Shaping a minibinder interface against RsfS

The starting design is a 92-residue minibinder that lays its first helix and one face of its sheet against ribosomal silencing factor RsfS from Flavobacteriales.

Target sequence: MVREVVNSEILLDNIINSIQEVKADDVCTIDLRNIDNNFCSYFVICNGTSNVHVNSIVGSIQKKISKKLREKPFNTEGESNGEWVLIDYVDIIVHVFQKKMRDYYNLEELWGDASIKKISSKINNEKIKK

Starting binder: MPKLLKKGKFPEEIAKALAKHFPYIGEIKGLEGKKAYAATKEEIYGVMVAKTKNGKLRVYVLASDNYLYVYEIENLEEVEEVVEEVEELLKQ

Predicted structure:
Amino acid sequence: MVREVVNSEILLDNIINSIQEVKADDVCTIDLRNIDNNFCSYFVICNGTSNVHVNSIVGSIQKKISKKLREKPFNTEGESNGEWVLIDYVDIIVHVFQKKMRDYYNLEELWGDASIKKISSKINNEKIKK
Amino acid sequence: MPKLLKKGKFPEEIAKALAKHFPYIGEIKGLEGKKAYAATKEEIYGVMVAKTKNGKLRVYVLASDNYLYVYEIENLEEVEEVVEEVEELLKQ
């Protein structure tokens, strides 16, 4: 019996931490649990400044999750042009955009009924207890 | 009566990747009393039914034109009407 089952909150925290380490911009989460569904629990959305930066963010996430949680993505799409890369961890889907593509596709609007949370860069990365 | 709230078009490869997460309709047709939907249609990549915190029902349809359609419905019986409406749009 596999002892460790990766909790979506643990996976989420590690994804966010890896994104922050490579200085991705405008990190937010969409909490899809706020709309009762069986799709997935979270989207994580961020942008890089270039296709190189986007792919660096993608690589950082995959390396950290593999090393720390021994999880690999179910699927990754969009790496070749680096404009919108999707990393599918089943319960969490990570979207790494170049900014103009993020603005154009506007995922936040499409899932606007869900709870959206912006993640502050590096300011007190410790949990909010209050 | 179903109401289209919004839609958005995705790159084909992204749409197909997202569609893998929409309940595989053939696999969920036995999900009684919930977000059940009977069958995959040829031009529909996937259907997801969701309920907002204030009890509103949403139907997300990812279709072969690579659009995600978001509808509001009053009850689960209307899911099939949404799918039919999207199928009609795809024929145009």
């Amino acid at each position: 019996m596999v002892r460790e089952v990766v909790n979506s909150e643990i996976l989420l925290d590690n994804i966010i931490n890896s994104i922050q380490e490579v200085k991705a911009d405008d990190v937010c989460t969409i909490d899809l649990r706020n709309i009762d569904n069986n799709f997935c629990s979270y989207f994580v959305i961020c942008n890089g400044t270039s296709n190189v930066h986007v792919n660096s963010i993608v690589g950082s996430i995959q390396k950290k999750i593999s090393k720390k949680l021994r999880e690999k993505p179910f699927n990754t799409e969009g790496e070749s042009n680096g404009e919108w890369v999707l990393i599918d961890y089943v319960d969490i889907i990570v979207h790494v955009f170049q900014k103009k593509m993020r603005d154009y596709y506007n995922l936040e609007e499409l899932w606007g009924d869900a709870s959206i949370k912006k993640i502050s860069s590096k300011i007190n990365n410790e949990k909010i207890k209050k | 009566m179903p109401k289209l709230l919004k839609k958005g078009k995705f790159p084909e490869e992204i749409a197909k990747a997202l569609a893998k997460h929409f309940p595989y309709i053939g696999e969920i047709k036995g999900l009684e009393g919930k977000k059940a939907y009977a069958a995959t249609k040829e031009e529909i990549y996937g259907v997801m039914v969701a309920k907002t915190k204030n009890g509103k029902l949403r139907v997300y349809v990812l279709a072969s034109d690579n659009y995600l359609y978001v509808y509001e419905i009053e009850n689960l019986e209307e899911v099939e009407e949404v799918v039919e409406e999207v199928e009609e749009l795809l024929k145009q």

The binder's F10, P11, I14, A17 and L18 cover a hydrophobic patch around target W84 and L86, while its H21 sits by target F39 and D88. From the sheet, binder Y60 and L68 rest on target W111, and the second strand follows the target's I35 to N37 loop. All structures and binding effects described here come from a structure prediction model, and none was measured in a lab. Each candidate carries swaps in the binder and is compared with the best design so far, which I call the template.

The first candidate combines F10L, L31V and V49L. Loop residue F10 lies against target W84, L107 and L110, V49 grazes target D36 and N37, and L31 makes no lasting contact. The set is predicted to be neutral and is not kept. Leucine 10 retains only target W84, so a smaller hydrophobic group seems acceptable in this combination.

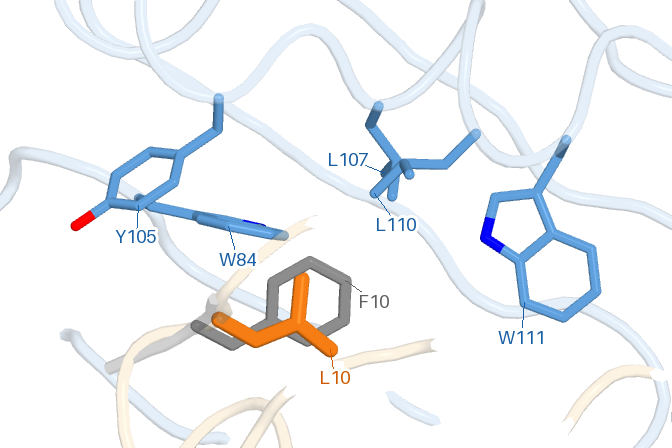
F10L beside target W84, L107 and L110, with the old side chain gray, the new one orange and target residues blue. Only one of the repeated predictions is pictured each time, with dashes for its possible hydrogen bonds; the text goes by what most predictions agree on, which may be fewer bonds.

Next come I14E and P23V. I14, in the first helix, covers target W84 and L86, while P23 brushes target N38. This pair comes out behind in the prediction. Glutamate still meets target W84 but loses L86, and a charge is probably a poor match for that greasy surface.

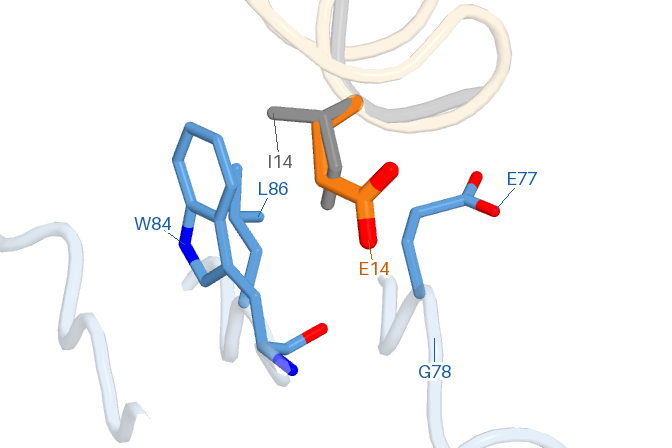
I14E near target E77, W84 and L86.

F10I, A17T and L68H change the phenylalanine on target W84, the helix alanine against target E77 and L86, and the sheet leucine on target W111. The calculation strongly disfavors them. The model cannot place this binder reliably, so there are no new contacts to interpret and no single swap to blame.

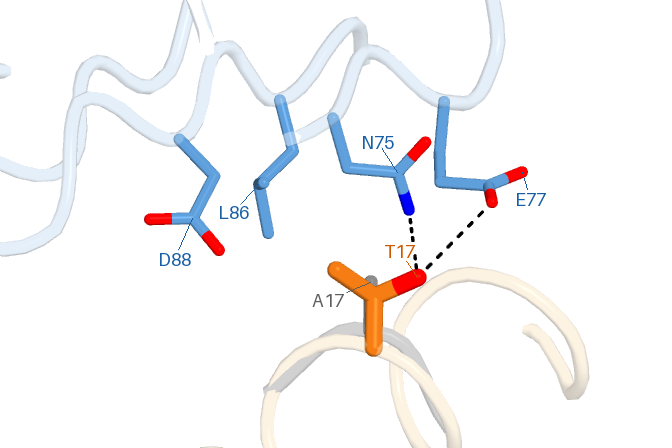
A17T with target E77, L86 and D88.

Another candidate carries A17M, K20R and Y60F. Besides that same alanine, it alters a helix lysine skimming target F74 and N75 and the tyrosine on target W111. It is predicted to be very damaging. Again no dependable binding arrangement emerges. This candidate and the previous one both enlarge A17, which may mean space is tight there, though each includes other swaps.

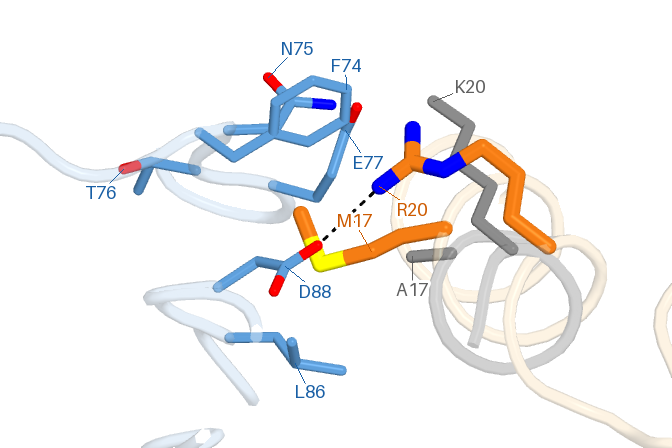
A17M and K20R near target F74, N75, E77 and L86.

I14Y, K35Y and L68Y put tyrosines in place of the isoleucine on target W84 and L86, a loop lysine with no steady partner, and the leucine on target W111. The result scores far below the template. Its placement is uncertain, so crowding by the larger rings is only a guess.

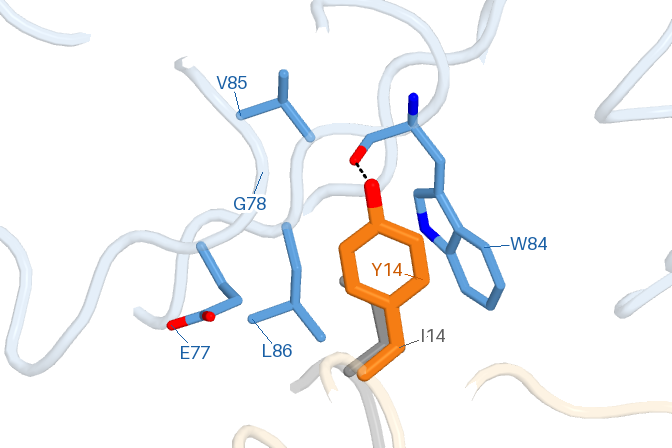
I14Y alongside target E77, W84 and L86.

K9R is then paired with H21Y. K9 only brushes target Y105, but H21 nestles among target F39, D88, V90 and I93, hydrogen bonding to D88 and the V90 backbone. The pair is predicted to be strongly deleterious. Tyrosine keeps the bond to target D88 but loses V90, and binder A17 comes off target L86. Perhaps the bulkier ring displaces the helix.

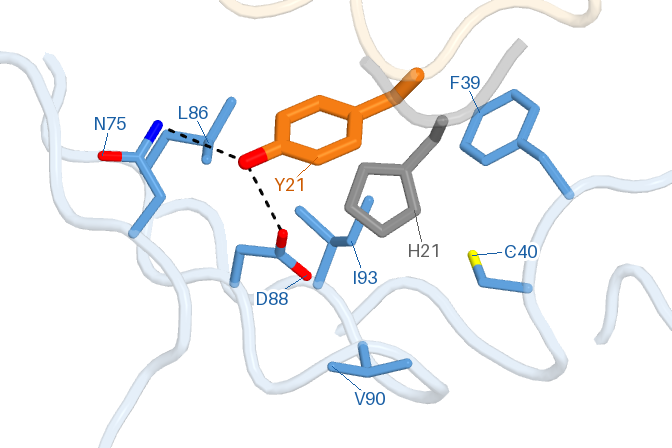
H21Y among target F39, D88, V90 and I93.

K7R, E13D and A50K involve two light contacts, K7 with target L110 and E13 with target E77, plus the second-strand alanine on target I35. They are predicted to be tolerated, and the template stays. Lysine 50 keeps target I35 and adds a salt bridge to D113. That gain may be offset by aspartate 13 approaching the like-charged target E77, and by binder K51 losing its backbone bond to target D36.

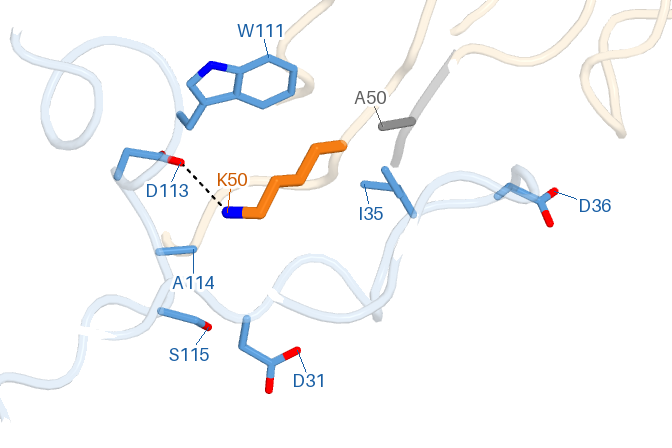
A50K near target I35, D36 and D113.

With P23E, K35E and A50V, the residues replaced are the proline grazing target N38, the free loop lysine and the alanine on target I35. This candidate scores below the template. Valine still touches target I35 and neither glutamate finds a steady partner, so the contacts do not explain the drop.

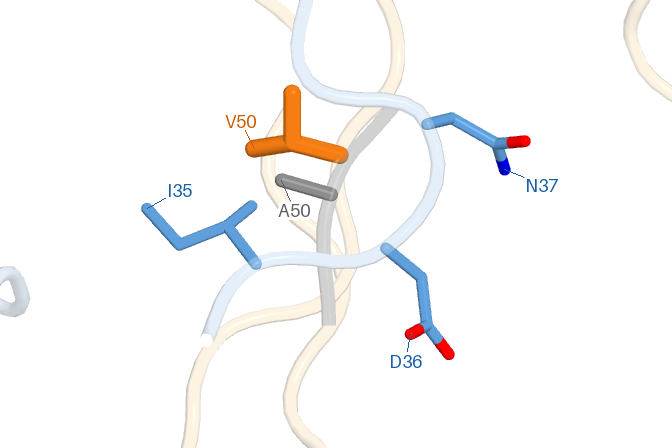
A50V beside target I35, D36 and N37.

Now take H21R, E32I and Y60R. H21 bonds to target D88 and V90, Y60 leans on target W111, and E32 has no regular contact. The combination is predicted to be advantageous and becomes the template. Arginine 21 forms a salt bridge with target D88 and hydrogen bonds to the F39 and V90 backbones. Arginine 60 stays on target W111, bonds to the L110 backbone and pairs with D113, which loses its bridge to binder R58. Both arginines plausibly help by matching an acidic group while also donating to backbone carbonyls, but their contributions cannot be separated.

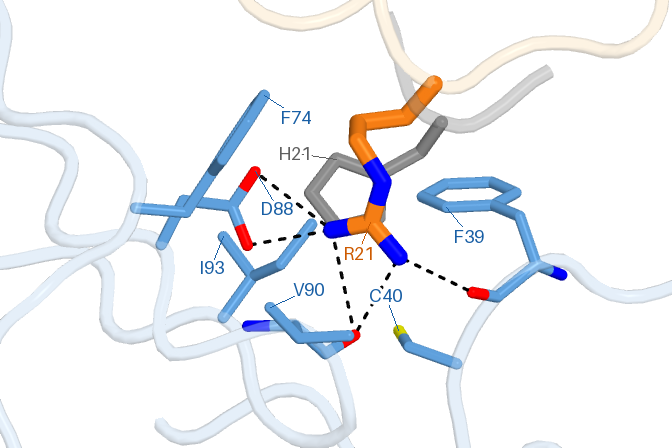
H21R with target F39, D88 and V90.

On this template, F10V, F22Y and L68F alter three hydrophobic contacts: F10 on target W84 and L110, F22 on target F39 and W111, and L68 on target L110 and W111. The candidate comes out far behind in the prediction. Valine loses target L110 and tyrosine loses W111, while phenylalanine 68 keeps both partners. Thinner hydrophobic coverage is a likely cause, despite a new bond from binder E13 to target N81.

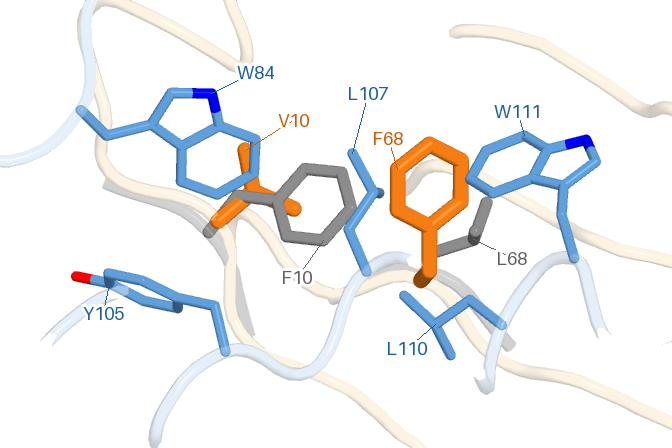
F10V and L68F near target W84, L110 and W111.

G8K and G30K replace two glycines, the first on a strand just within reach of target L110, the second in a helix without steady target contact. The calculation favors the pair, and both are carried forward. Lysine 8 lies along target Y104, Y105 and L110 and hydrogen bonds to the Y104 backbone. Binder F10 also gains target Y105, and binder R58 recovers its bridge to target D113. The long lysine seems to fill unused space, although replacing glycine 30 could also steady its helix.

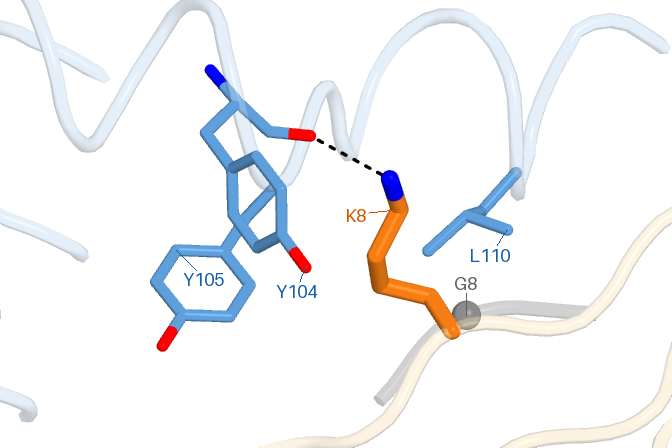
G8K beside target Y104, Y105 and L110.

R21L, V47Q and R58F remove the arginines paired with target D88 and D113, along with a valine whose backbone bonds to target N37. This is predicted to be highly damaging. Leucine touches target F39 and I93, phenylalanine rests against D113, and glutamine has no stable contact. The lost salt bridges and hydrogen bonds probably matter, since nonpolar side chains cannot satisfy those carboxylates.

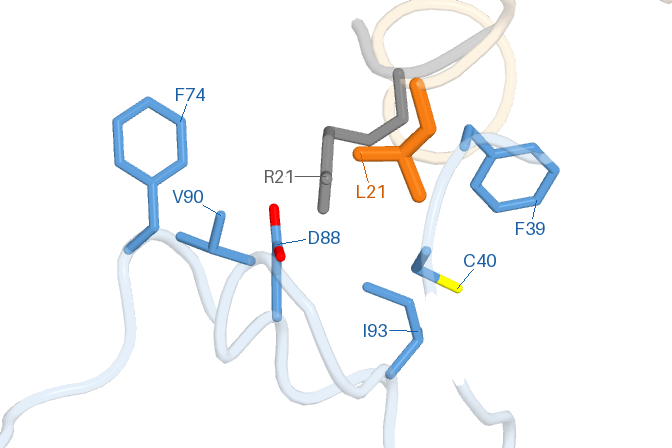
R21L among target F39, D88, V90 and I93.

The next set is V49I, T52L and L89I. V49 bonds through its backbone to target D36 and N37, T52 hardly reaches target D113, and L89 sits in the third helix without a target partner. The set scores above the template and replaces it. Isoleucine 49 keeps the same bonds, and leucine 52 now lies against target D113. So little changes at the interface that the reason is unclear, though better packing within the binder is possible.

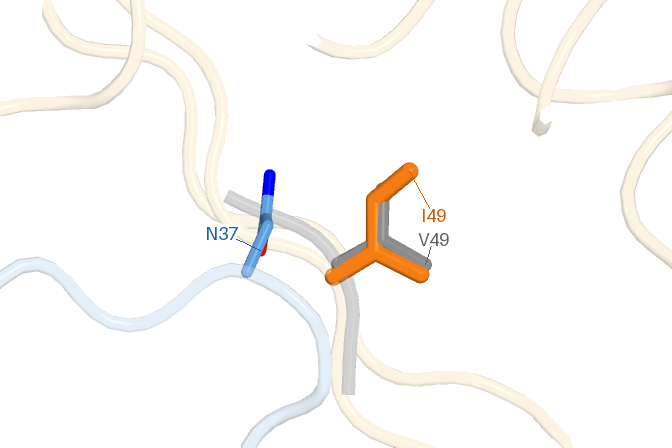
V49I next to target N37.

A50L and L68K act on the sheet, where A50 meets target I35 and L68 covers target L110 and W111. They are heavily disfavored by the calculation. Leucine 50 reaches target W111, but lysine 68 loses it, and binder I49 gives up its bond to target N37. Placing a charge on this hydrophobic patch is a plausible cost, as is crowding at position 50.

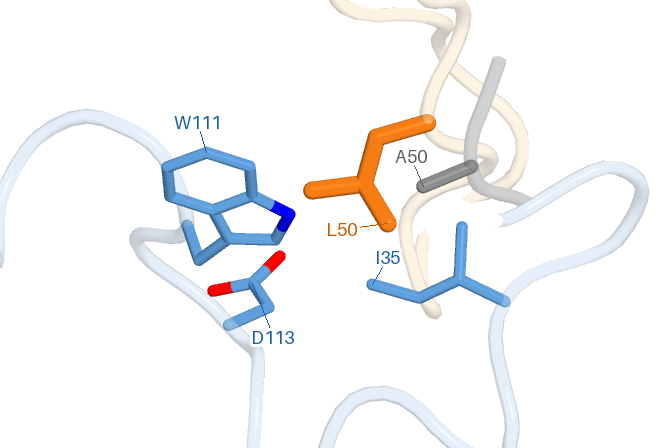
A50L with target I35, W111 and D113.

E43D and M48Q change a loop glutamate with no steady contact and a second-strand methionine touching target I35, F39 and W111. The prediction puts this candidate about level with the template, which is retained. Glutamine keeps target I35, drops F39 and hydrogen bonds to W111, apparently an even trade of packing for a polar bond.

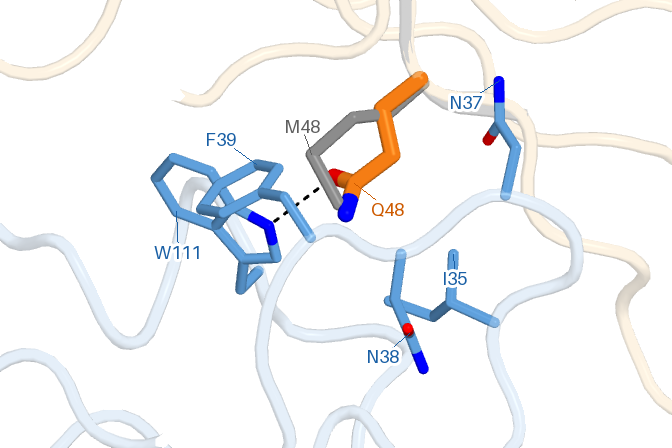
M48Q near target I35, F39 and W111.

R21A and R60Y exchange two arginines. R21 pairs with target D88 and bonds to the F39 and V90 backbones, while R60 pairs with target D113, rests on W111 and bonds to the L110 backbone. The candidate scores far below the template. Alanine touches only target F39 and I93, and tyrosine keeps the L110 bond and the W111 contact but has no bridge to D113. Binder K6, K8 and F10 also lose some packing against the target. Giving up both salt bridges and the hydrogen bonds from position 21 is the likely cost.

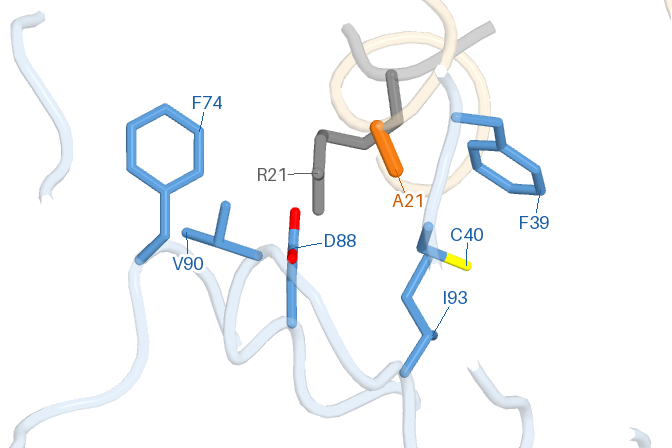
R21A among target F39, D88, V90 and I93.

M48Q appears again, now with Y24P and I73V. The methionine still touches target I35, F39 and W111, while Y24 in a loop and I73 in the fourth strand have no steady target partners. This combination is predicted to be beneficial, and all three swaps enter the template. Glutamine again bonds to target W111, and the other two positions remain out of contact. Since M48Q gives no gain alongside E43D, the difference probably lies in the accompanying swaps, perhaps through proline stiffening the loop.

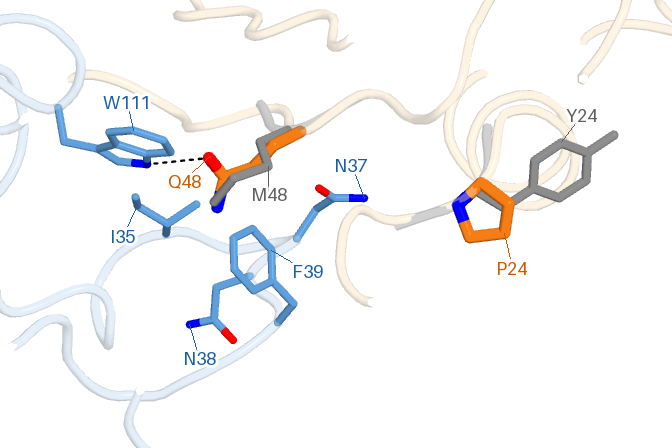
M48Q and Y24P, shown with target I35, N37, F39 and W111.

F22I, P23R and R58A replace the ring on target F39 and W111, the proline now resting on target N37, and an arginine paired with target D113. The candidate comes out behind in the prediction. Arginine 23 gains hydrogen bonds to target N37, but isoleucine loses W111 and alanine cannot form the salt bridge. Binder R21 also loses its bond to the target F39 backbone. These losses seem to outweigh the additions.

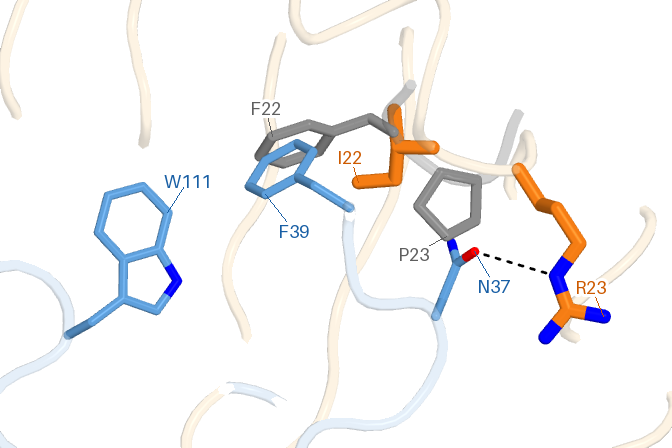
F22I and P23R beside target N37, F39 and W111.

The best design overall is the template that took in Y24P, M48Q and I73V, on top of H21R, E32I, Y60R, G8K, G30K, V49I, T52L and L89I. It scores far above the starting design in the prediction, and its interface is modelled with confidence.

Final binder: MPKLLKKKKFPEEIAKALAKRFPPIGEIKKLIGKKAYAATKEEIYGVQIAKLKNGKLRVRVLASDNYLYVYEVENLEEVEEVVEEVEEILKQ

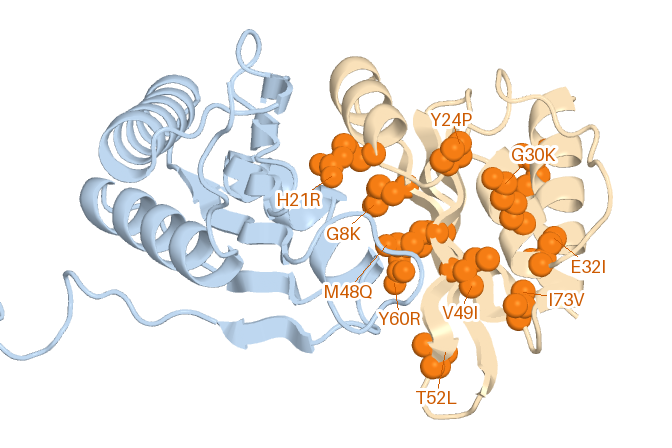
The whole final complex, with the target pale blue, the binder pale orange and side chains that differ from the start as orange spheres.

For this target, the predictions favor a hydrophobic center bordered by long, positively charged side chains. Binder F10, P11, I14, A17 and L18 cover the region of target W84 and L86, while binder F22 and L68 cover target F39, L110 and W111. Around them, the favored design has arginine at 21 for target D88 and the nearby backbone, arginines at 58 and 60 for target D113, and lysine at 8 along target Y104 and Y105. The binder's second strand keeps backbone contact with the target loop at N37, and either methionine or glutamine serves at position 48.

The calculations argue against charge at binder positions 14 and 68, enlarging the alanine at 17, replacing the phenylalanine at 22, and trading the arginines at 21, 58 or 60 for uncharged residues. Because every candidate combines several swaps, these preferences are inferences, best supported where a pattern recurs, as it does at position 21.